# Nanobody substitutions against the FAD assembly factor SdhE

The target is the FAD assembly factor SdhE from Gammaproteobacteria: MSQDKYDLRKIKWRSRRGMRELDQLCDNYLENYFEKAPDEEKDLYLSLLDMQDPELYALLMHKAPYPNEAIKALVLKMNPHLLED

The starting binder is a nanobody, numbered sequentially along its chain: QVQLQESGGGLVQAGGSLRLSCAASGNTYYLISMGWYRQAPGKERELVASISLVGSTYYADSVKGRFTISRDNAKNTVYLQMNSLKPEDTAVYYCAAGTTDLGRRGGGRGSGYIYWGQGTQVTVSS

Here is the predicted structure of the unmutated complex.
Amino acid sequence: MSQDKYDLRKIKWRSRRGMRELDQLCDNYLENYFEKAPDEEKDLYLSLLDMQDPELYALLMHKAPYPNEAIKALVLKMNPHLLED
Amino acid sequence: QVQLQESGGGLVQAGGSLRLSCAASGNTYYLISMGWYRQAPGKERELVASISLVGSTYYADSVKGRFTISRDNAKNTVYLQMNSLKPEDTAVYYCAAGTTDLGRRGGGRGSGYIYWGQGTQVTVSS
Repeated sequence: MSQDKYDLRKIKWRSRRGMRELDQLCDNYLENYFEKAPDEEKDLYLSLLDMQDPELYALLMHKAPYPNEAIKALVLKMNPHLLED
Repeated sequence: QVQLQESGGGLVQAGGSLRLSCAASGNTYYLISMGWYRQAPGKERELVASISLVGSTYYADSVKGRFTISRDNAKNTVYLQMNSLKPEDTAVYYCAAGTTDLGRRGGGRGSGYIYWGQGTQVTVSS
């Protein structure tokens, strides 16, 4: 029944960080964007799930510089509050 | 796919320095960690140094204070500055780049993939 590396149940399990802020951002992305995303964006999201929690938090809350435009675009989808004035 | 191209190895006298470079090409934006492993004859491959997507570094105890890893995001290139080299640093050095954190496990399952360079020989003579 698994589709491939984009099995949403497995990805949801991997997305559970046990840190409230991270869990909310990951849930938002999985509910609203992941299934529709291009494979390149899906692969990037899966890589971010392998970051350590403090580093992922720093990235998603824009406490660290964006390393490239693809990461910036994904972070803005995951945390849309960064777009508020 | 990611390809890694290493350079900078060679023969050096004890106490000397070398700088290794590794350029990544292909679909590199998936990479969240890059680093260097080494393997001496008869020994297991070991992580020497790594640098994360946000710049956090790891060093093996045997090289702390002597080696410095750095990363140029614009060039997708990682560097290992090796100072105060000792004969026991003699090994093949492999560039590695991962869709997972090479230095320490993250909050995920460690299910990512590691890309490897061909290796470059570093020989430190007494």

The structures here are computed rather than measured, so read every effect on binding as a prediction.

## 1. S111N

Ser111, in the binder's CDR3 loop, only grazes the target's Arg14 and Asp50. Replacing it with asparagine is predicted to be neutral. Asn111 finds no lasting contact, and the serine probably had little to lose. The starting design remains the template, the best design so far and the one on which the next variant is built.

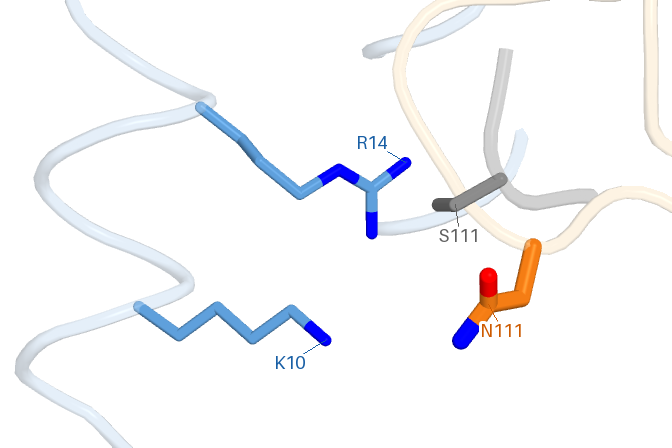
S111N near the target's Lys10 and Arg14, with the old side chain in gray, the new one in orange and target residues in blue. Throughout, dashed lines are the polar contacts of just the one model drawn; a bond that most other predictions lack is treated as absent in the text.

## 2. T99S

This substitution removes a methyl group from Thr99, a CDR3 residue in light contact with the target's Ser47 and Asp50. Computed binding stays about level, and the threonine is kept. Ser99 brushes the same two residues. Elsewhere, the binder's Thr100 gains a hydrogen bond to Asp50 while its Tyr30 stops packing against the target's Asp43, changes that may offset each other.

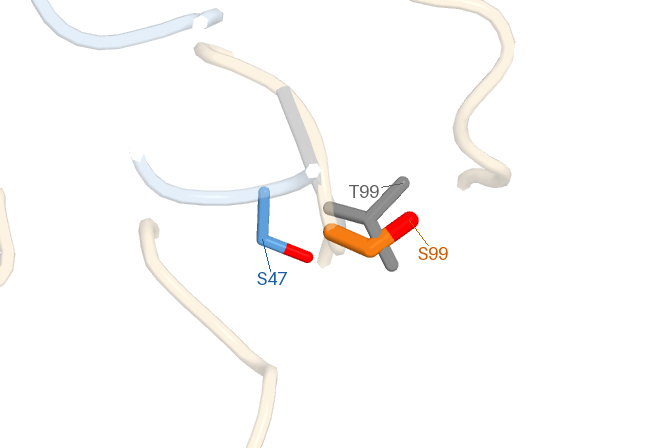
T99S beside the target's Ser47.

## 3. G112R

Gly112 of CDR3, which just reaches the target's Asp50, becomes arginine. The substitution is predicted to impair binding and is dropped. The variant has no reliably modeled placement on the target, so contacts cannot explain the result. The loop may need glycine's small size or backbone freedom here.

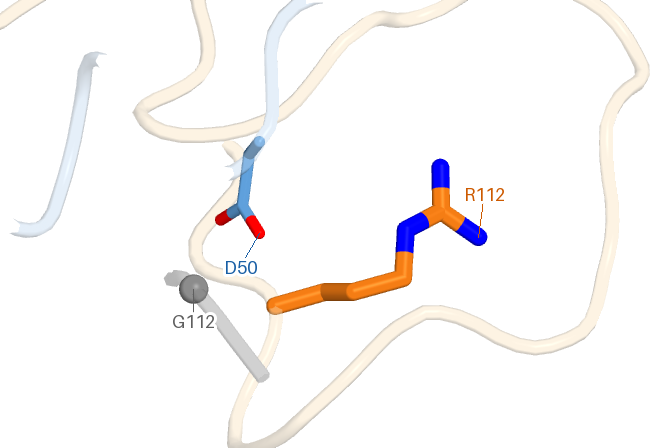
G112R with the target's Asp50.

## 4. Y30N

In CDR1, Tyr30 lies against the target's Asp43 and hydrogen bonds through its backbone to Ser47. With asparagine in its place, computed binding goes up sharply, and this variant becomes the template.

Asn30 keeps the backbone bond, adds another hydrogen bond to Ser47 and packs against the target's Leu44 instead of Asp43. Gains appear across the binder: the backbones of Tyr29 and Thr99 bond to the target's Asn68 and Ser47, respectively, and Ser56 settles against the target's Glu55. A small polar side chain seems to let the loops seat better along this helix than a bulky ring does.

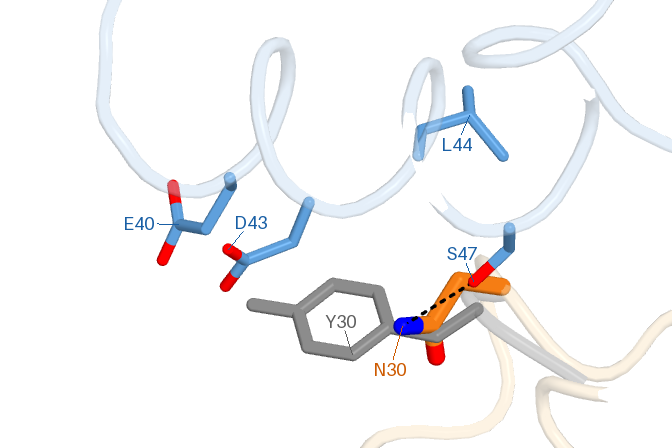
Y30N among the target's Glu40, Asp43, Leu44 and Ser47.

## 5. S111N

The same CDR3 substitution is now made on the Asn30 template, where Ser111 has only a faint contact with the target's Lys5. Once again, the predicted effect is negligible. Asn111 has no steady partner, which suggests that this position lies at the fringe of the interface in both backgrounds. Serine stays.

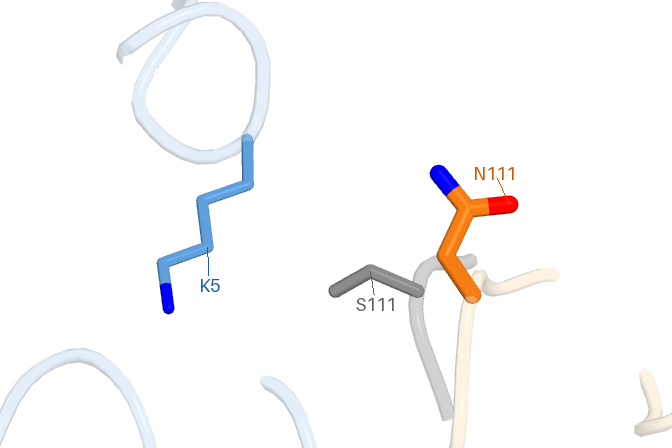
S111N with the target's Lys5.

## 6. Y29R

Tyr29 of CDR1 rests on the target's Glu40 and Leu44, and its backbone hydrogen bonds to Asn68. Arginine here is predicted to be deleterious, so the tyrosine is retained. Arg29 only skims those three residues and the target's Ile71, and the backbone bond is gone. Although a positive charge might seem a good match for Glu40, a flexible chain apparently cannot replace the broad packing surface of a ring.

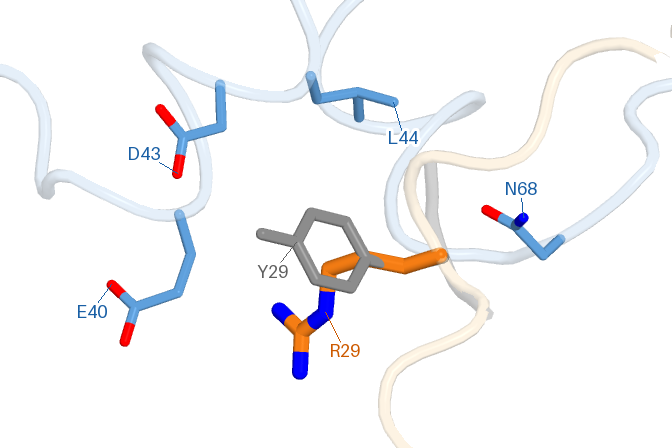
Y29R with the target's Glu40, Asp43, Leu44 and Asn68.

## 7. T100D

Aspartate replaces Thr100, a CDR3 residue that both packs against the target's Asp50 and hydrogen bonds to it in the current template. The predicted effect is strongly negative, and the variant is set aside. Asp100 still touches Asp50 but loses the hydrogen bond, and the binder's Tyr29 slips off the target's Leu44. The likely trouble is that a hydroxyl donor has become a carboxylate, which cannot normally donate to another carboxylate and repels it.

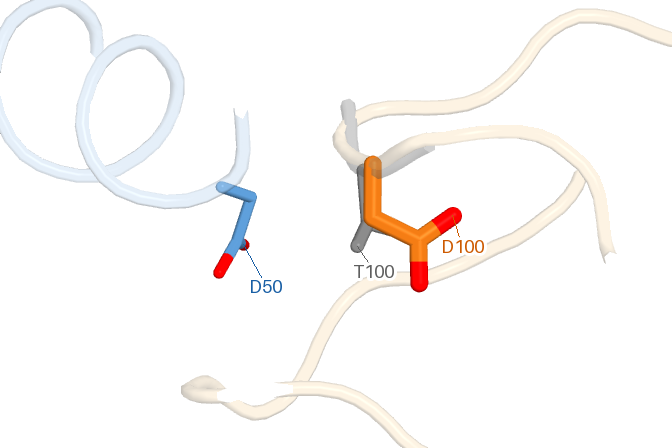
T100D next to the target's Asp50.

## 8. L53K

Leu53 in CDR2 nestles among the target's Met51, Pro67 and Ile71. Changing it to lysine is predicted to impair binding severely, so leucine stays. No trustworthy pose emerges, leaving the new contacts unknown. Leucine's partners are all nonpolar, however, and burying a charged amine among them would probably cost much of the benefit of covering this patch.

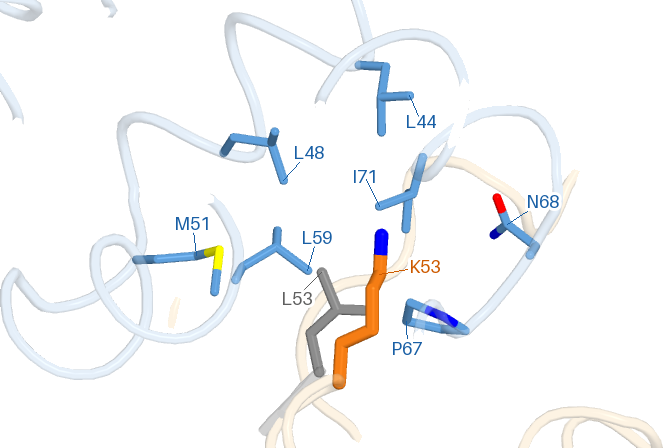
L53K, with the variant laid onto the template's pose, among the target's Leu44, Leu48, Met51, Leu59, Pro67, Asn68 and Ile71.

## 9. T100S

Serine keeps the hydroxyl of the binder's Thr100 but lacks its methyl group. The threonine packs on the target's Asp50 and hydrogen bonds to it. Computed binding goes down steeply, and the template is unchanged.

Ser100 remains against Asp50, yet the hydrogen bond disappears. Charge repulsion therefore cannot be the whole story at this position. Threonine's branched shape plausibly holds the hydroxyl in a bonding orientation that the freer serine does not maintain.

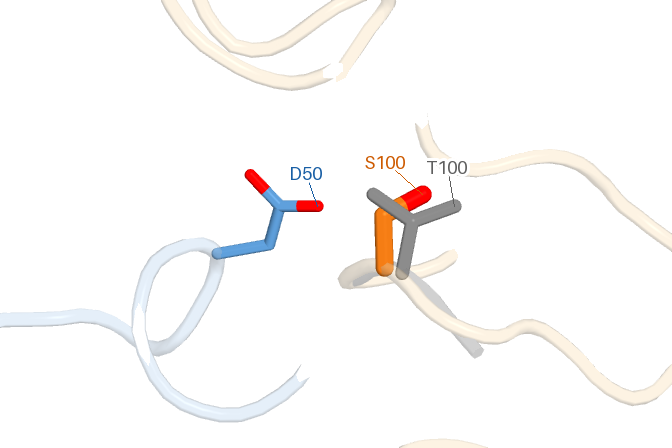
T100S beside the target's Asp50.

## 10. T99H

Thr99 of CDR3, whose backbone now hydrogen bonds to the target's Ser47, is exchanged for histidine. This is predicted to be deleterious and is not carried forward. His99 makes only glancing contact with the target's Ser47 and Asp50. Its backbone bond is lost, as is the bond from neighboring Thr100 to Asp50, so the larger ring may push this stretch of the loop out of position.

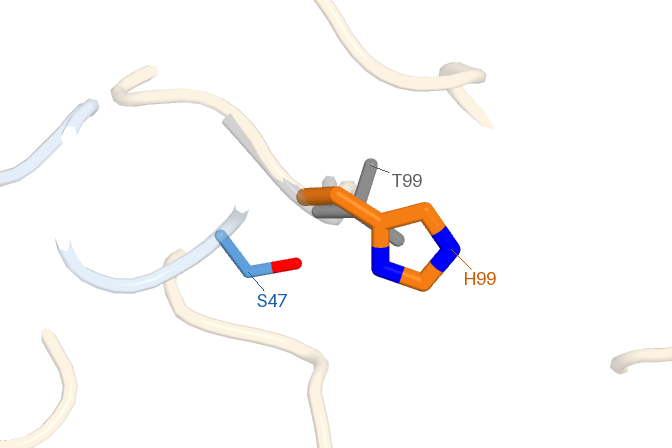
T99H with the target's Ser47.

## 11. T99D

Here the binder's Thr99, with its backbone bond to the target's Ser47, becomes aspartate. The predicted effect is large and negative, and threonine is kept again. Asp99 loses that bond and merely brushes Ser47 and Asp50. A negative charge so close to the target's Asp50 is a likely penalty. Together with the tolerance of serine in the starting design, this points to a preference for small, uncharged side chains.

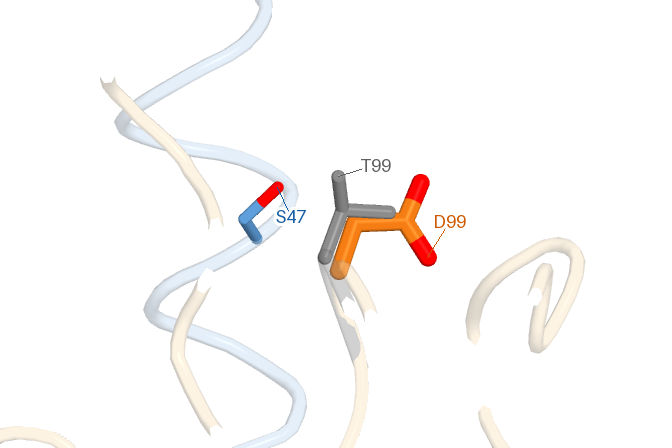
T99D near the target's Ser47.

## 12. Y29F

Phenylalanine removes only the hydroxyl from the binder's Tyr29, which packs on the target's Glu40 and Leu44 and makes a backbone bond to Asn68. The substitution is predicted to be neutral, and the template keeps tyrosine. Phe29 preserves all of these contacts. Set beside the arginine variant, this suggests that the aromatic ring matters and the hydroxyl is dispensable.

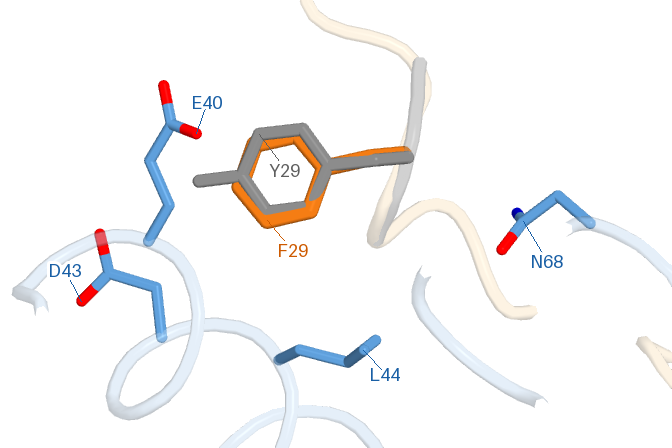
Y29F among the target's Glu40, Asp43, Leu44 and Asn68.

## 13. G107M

Gly107, in the glycine-rich part of CDR3, has no persistent contact with the target. Putting methionine there leaves computed binding essentially unchanged, and it is not adopted. Met107 finds no steady partner either. Presumably the added hydrophobic surface has nothing on the target to pack against.

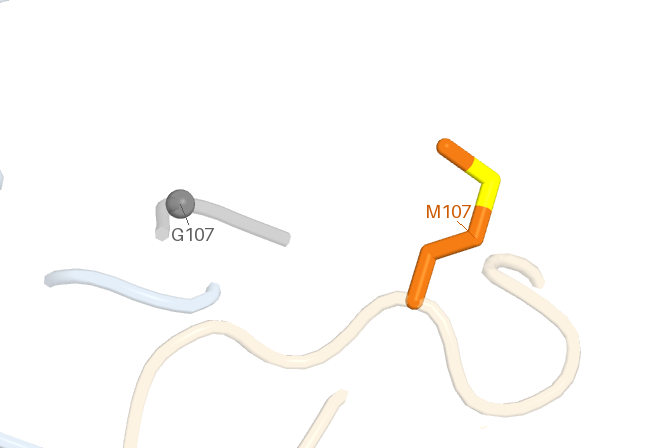
G107M, with the old binder laid onto the new pose and no target residue close enough to be drawn.

## 14. D101R

This substitution reverses the charge of Asp101, a CDR3 residue that hydrogen bonds to the target's Gln52. It is predicted to improve binding, and the variant becomes the new template.

Arg101 packs against Gln52 and hydrogen bonds to the backbone of the target's Asp50. The surrounding surface is acidic, and in the starting design Asp101 sat close to the like charge of the target's Glu55. A long, positive hydrogen bond donor probably suits this region better, even though no salt bridge appears.

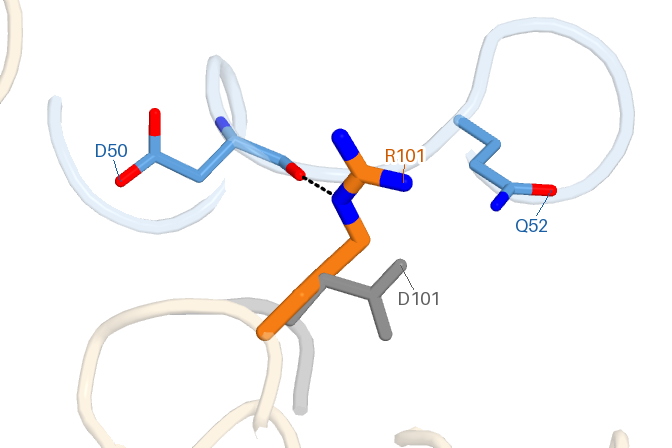
D101R with the target's Asp50 and Gln52.

## 15. T100R

Next door in CDR3, arginine replaces Thr100, which still packs on the target's Asp50 and hydrogen bonds to it. Computed binding falls a long way, and the substitution is discarded.

Arg100 does pack on Asp50 and forms a salt bridge with it, but it also approaches the target's positively charged Arg14, and the pose shifts. The binder's Val54 leaves the target's Ala64, and Arg101 loses its bond to the Asp50 backbone. With aspartate, serine and arginine all faring poorly, the site seems to need threonine's particular fit more than any charge.

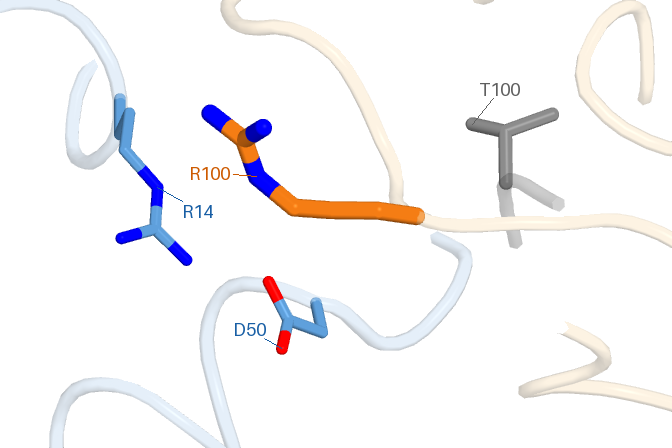
T100R, with the old binder laid onto the new pose, near the target's Arg14 and Asp50.

## 16. N30I

Asn30 of CDR1 packs against the target's Leu44 and bonds through its backbone to Ser47. Isoleucine at this position is predicted to impair binding, so asparagine stays.

Ile30 keeps the backbone bond but rests on the target's Asp43, as the original tyrosine did. The binder's Tyr29 loses its contacts with Leu44 and Asn68, and Thr99 loses its backbone bond to Ser47. This partial return to the starting arrangement suggests that asparagine's polar amide, and not just its smaller size, helps seat the loops.

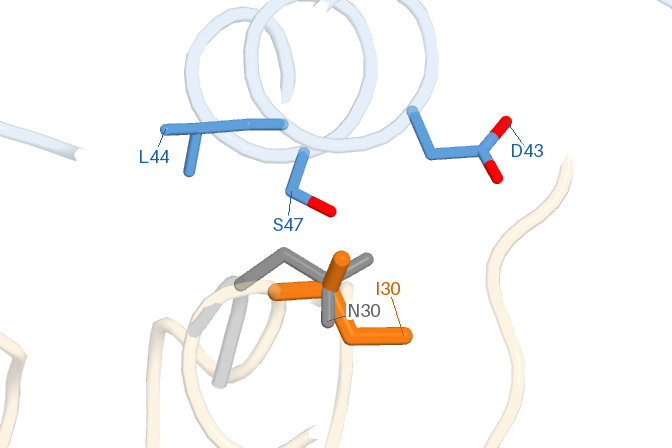
N30I with the target's Asp43, Leu44 and Ser47.

## 17. S52G

Ser52 in CDR2 hydrogen bonds to the target's Glu55, and glycine removes its side chain altogether. The substitution is predicted to be beneficial and joins the template.

Gly52 has only slight contact with Glu55, so its own contacts do not explain the gain. In the resulting model, Glu55 hydrogen bonds to the backbones of the binder's Leu53 and Val54. Extra room or flexibility may help the loop cradle the carboxylate with its main chain.

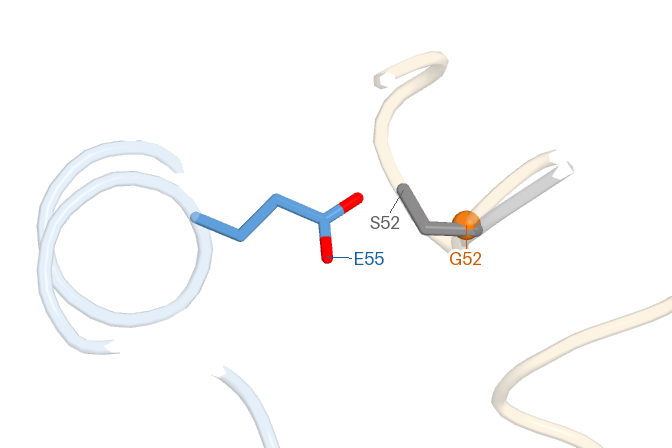
S52G beside the target's Glu55.

## 18. V54N

Val54 of CDR2 packs against the target's Glu55, Leu59 and Ala64, in addition to its backbone bond to Glu55. With asparagine, the predicted effect is strongly negative, and valine is retained. Asn54 keeps both interactions with Glu55 but loses Leu59 and Ala64, while the binder's Ser56 stops packing on Glu55. A polar amide is probably a poor substitute for valine's methyl groups on this nonpolar surface.

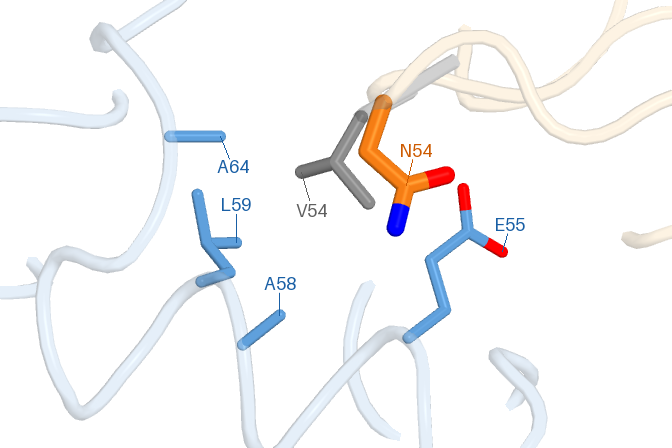
V54N with the target's Glu55, Ala58, Leu59 and Ala64.

## The final design

The best design overall is variant 17, which carries Y30N, S52G and D101R. Its interface is modeled with confidence, and it is predicted to bind far better than the starting nanobody.

Its sequence is: QVQLQESGGGLVQAGGSLRLSCAASGNTYNLISMGWYRQAPGKERELVASIGLVGSTYYADSVKGRFTISRDNAKNTVYLQMNSLKPEDTAVYYCAAGTTRLGRRGGGRGSGYIYWGQGTQVTVSS

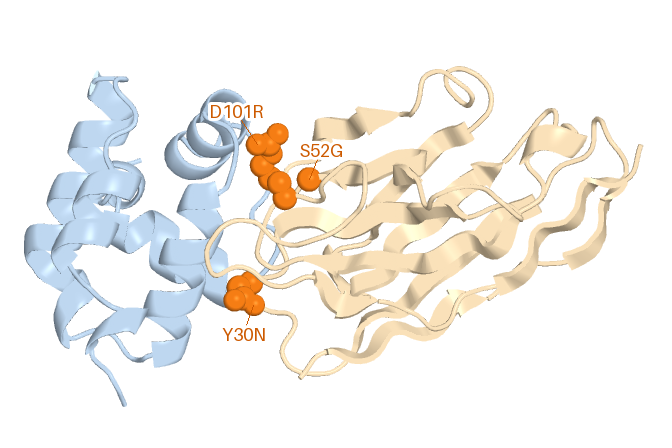
The final complex, with the target in pale blue, the binder in pale orange and the side chains that differ from the start as orange spheres.

## What SdhE wants from a binder

In CDR1, the predictions favor an aromatic ring at position 29, either tyrosine or phenylalanine, lying on the target's Glu40 and Leu44. At position 30 they favor asparagine, which meets Leu44 and hydrogen bonds to Ser47, over tyrosine or isoleucine. The binder's Ile32 covers the target's Ser47, Asp50 and Met51, and its framework residue Asn73 touches Pro67, though neither was varied.

In CDR2, they favor nonpolar side chains: Leu53 against the target's Met51, Pro67 and Ile71, and Val54 against its Leu59 and Ala64. Glycine is preferred to serine at position 52, with the loop's backbone bonding to the target's Glu55.

In CDR3, they favor a small, uncharged residue at 99 near the target's Ser47, threonine at 100 for its bond to Asp50, and arginine at 101 against Gln52. Positions 107 and 111 appear indifferent to the substitutions tried.

The predictions argue against acidic residues at binder positions 99 to 101, and against lysine at 53 or asparagine at 54 on the nonpolar patch. They also caution against adding positive charge simply because an acidic target residue is near: arginine is favored at 101 but disfavored at 29, 100 and 112.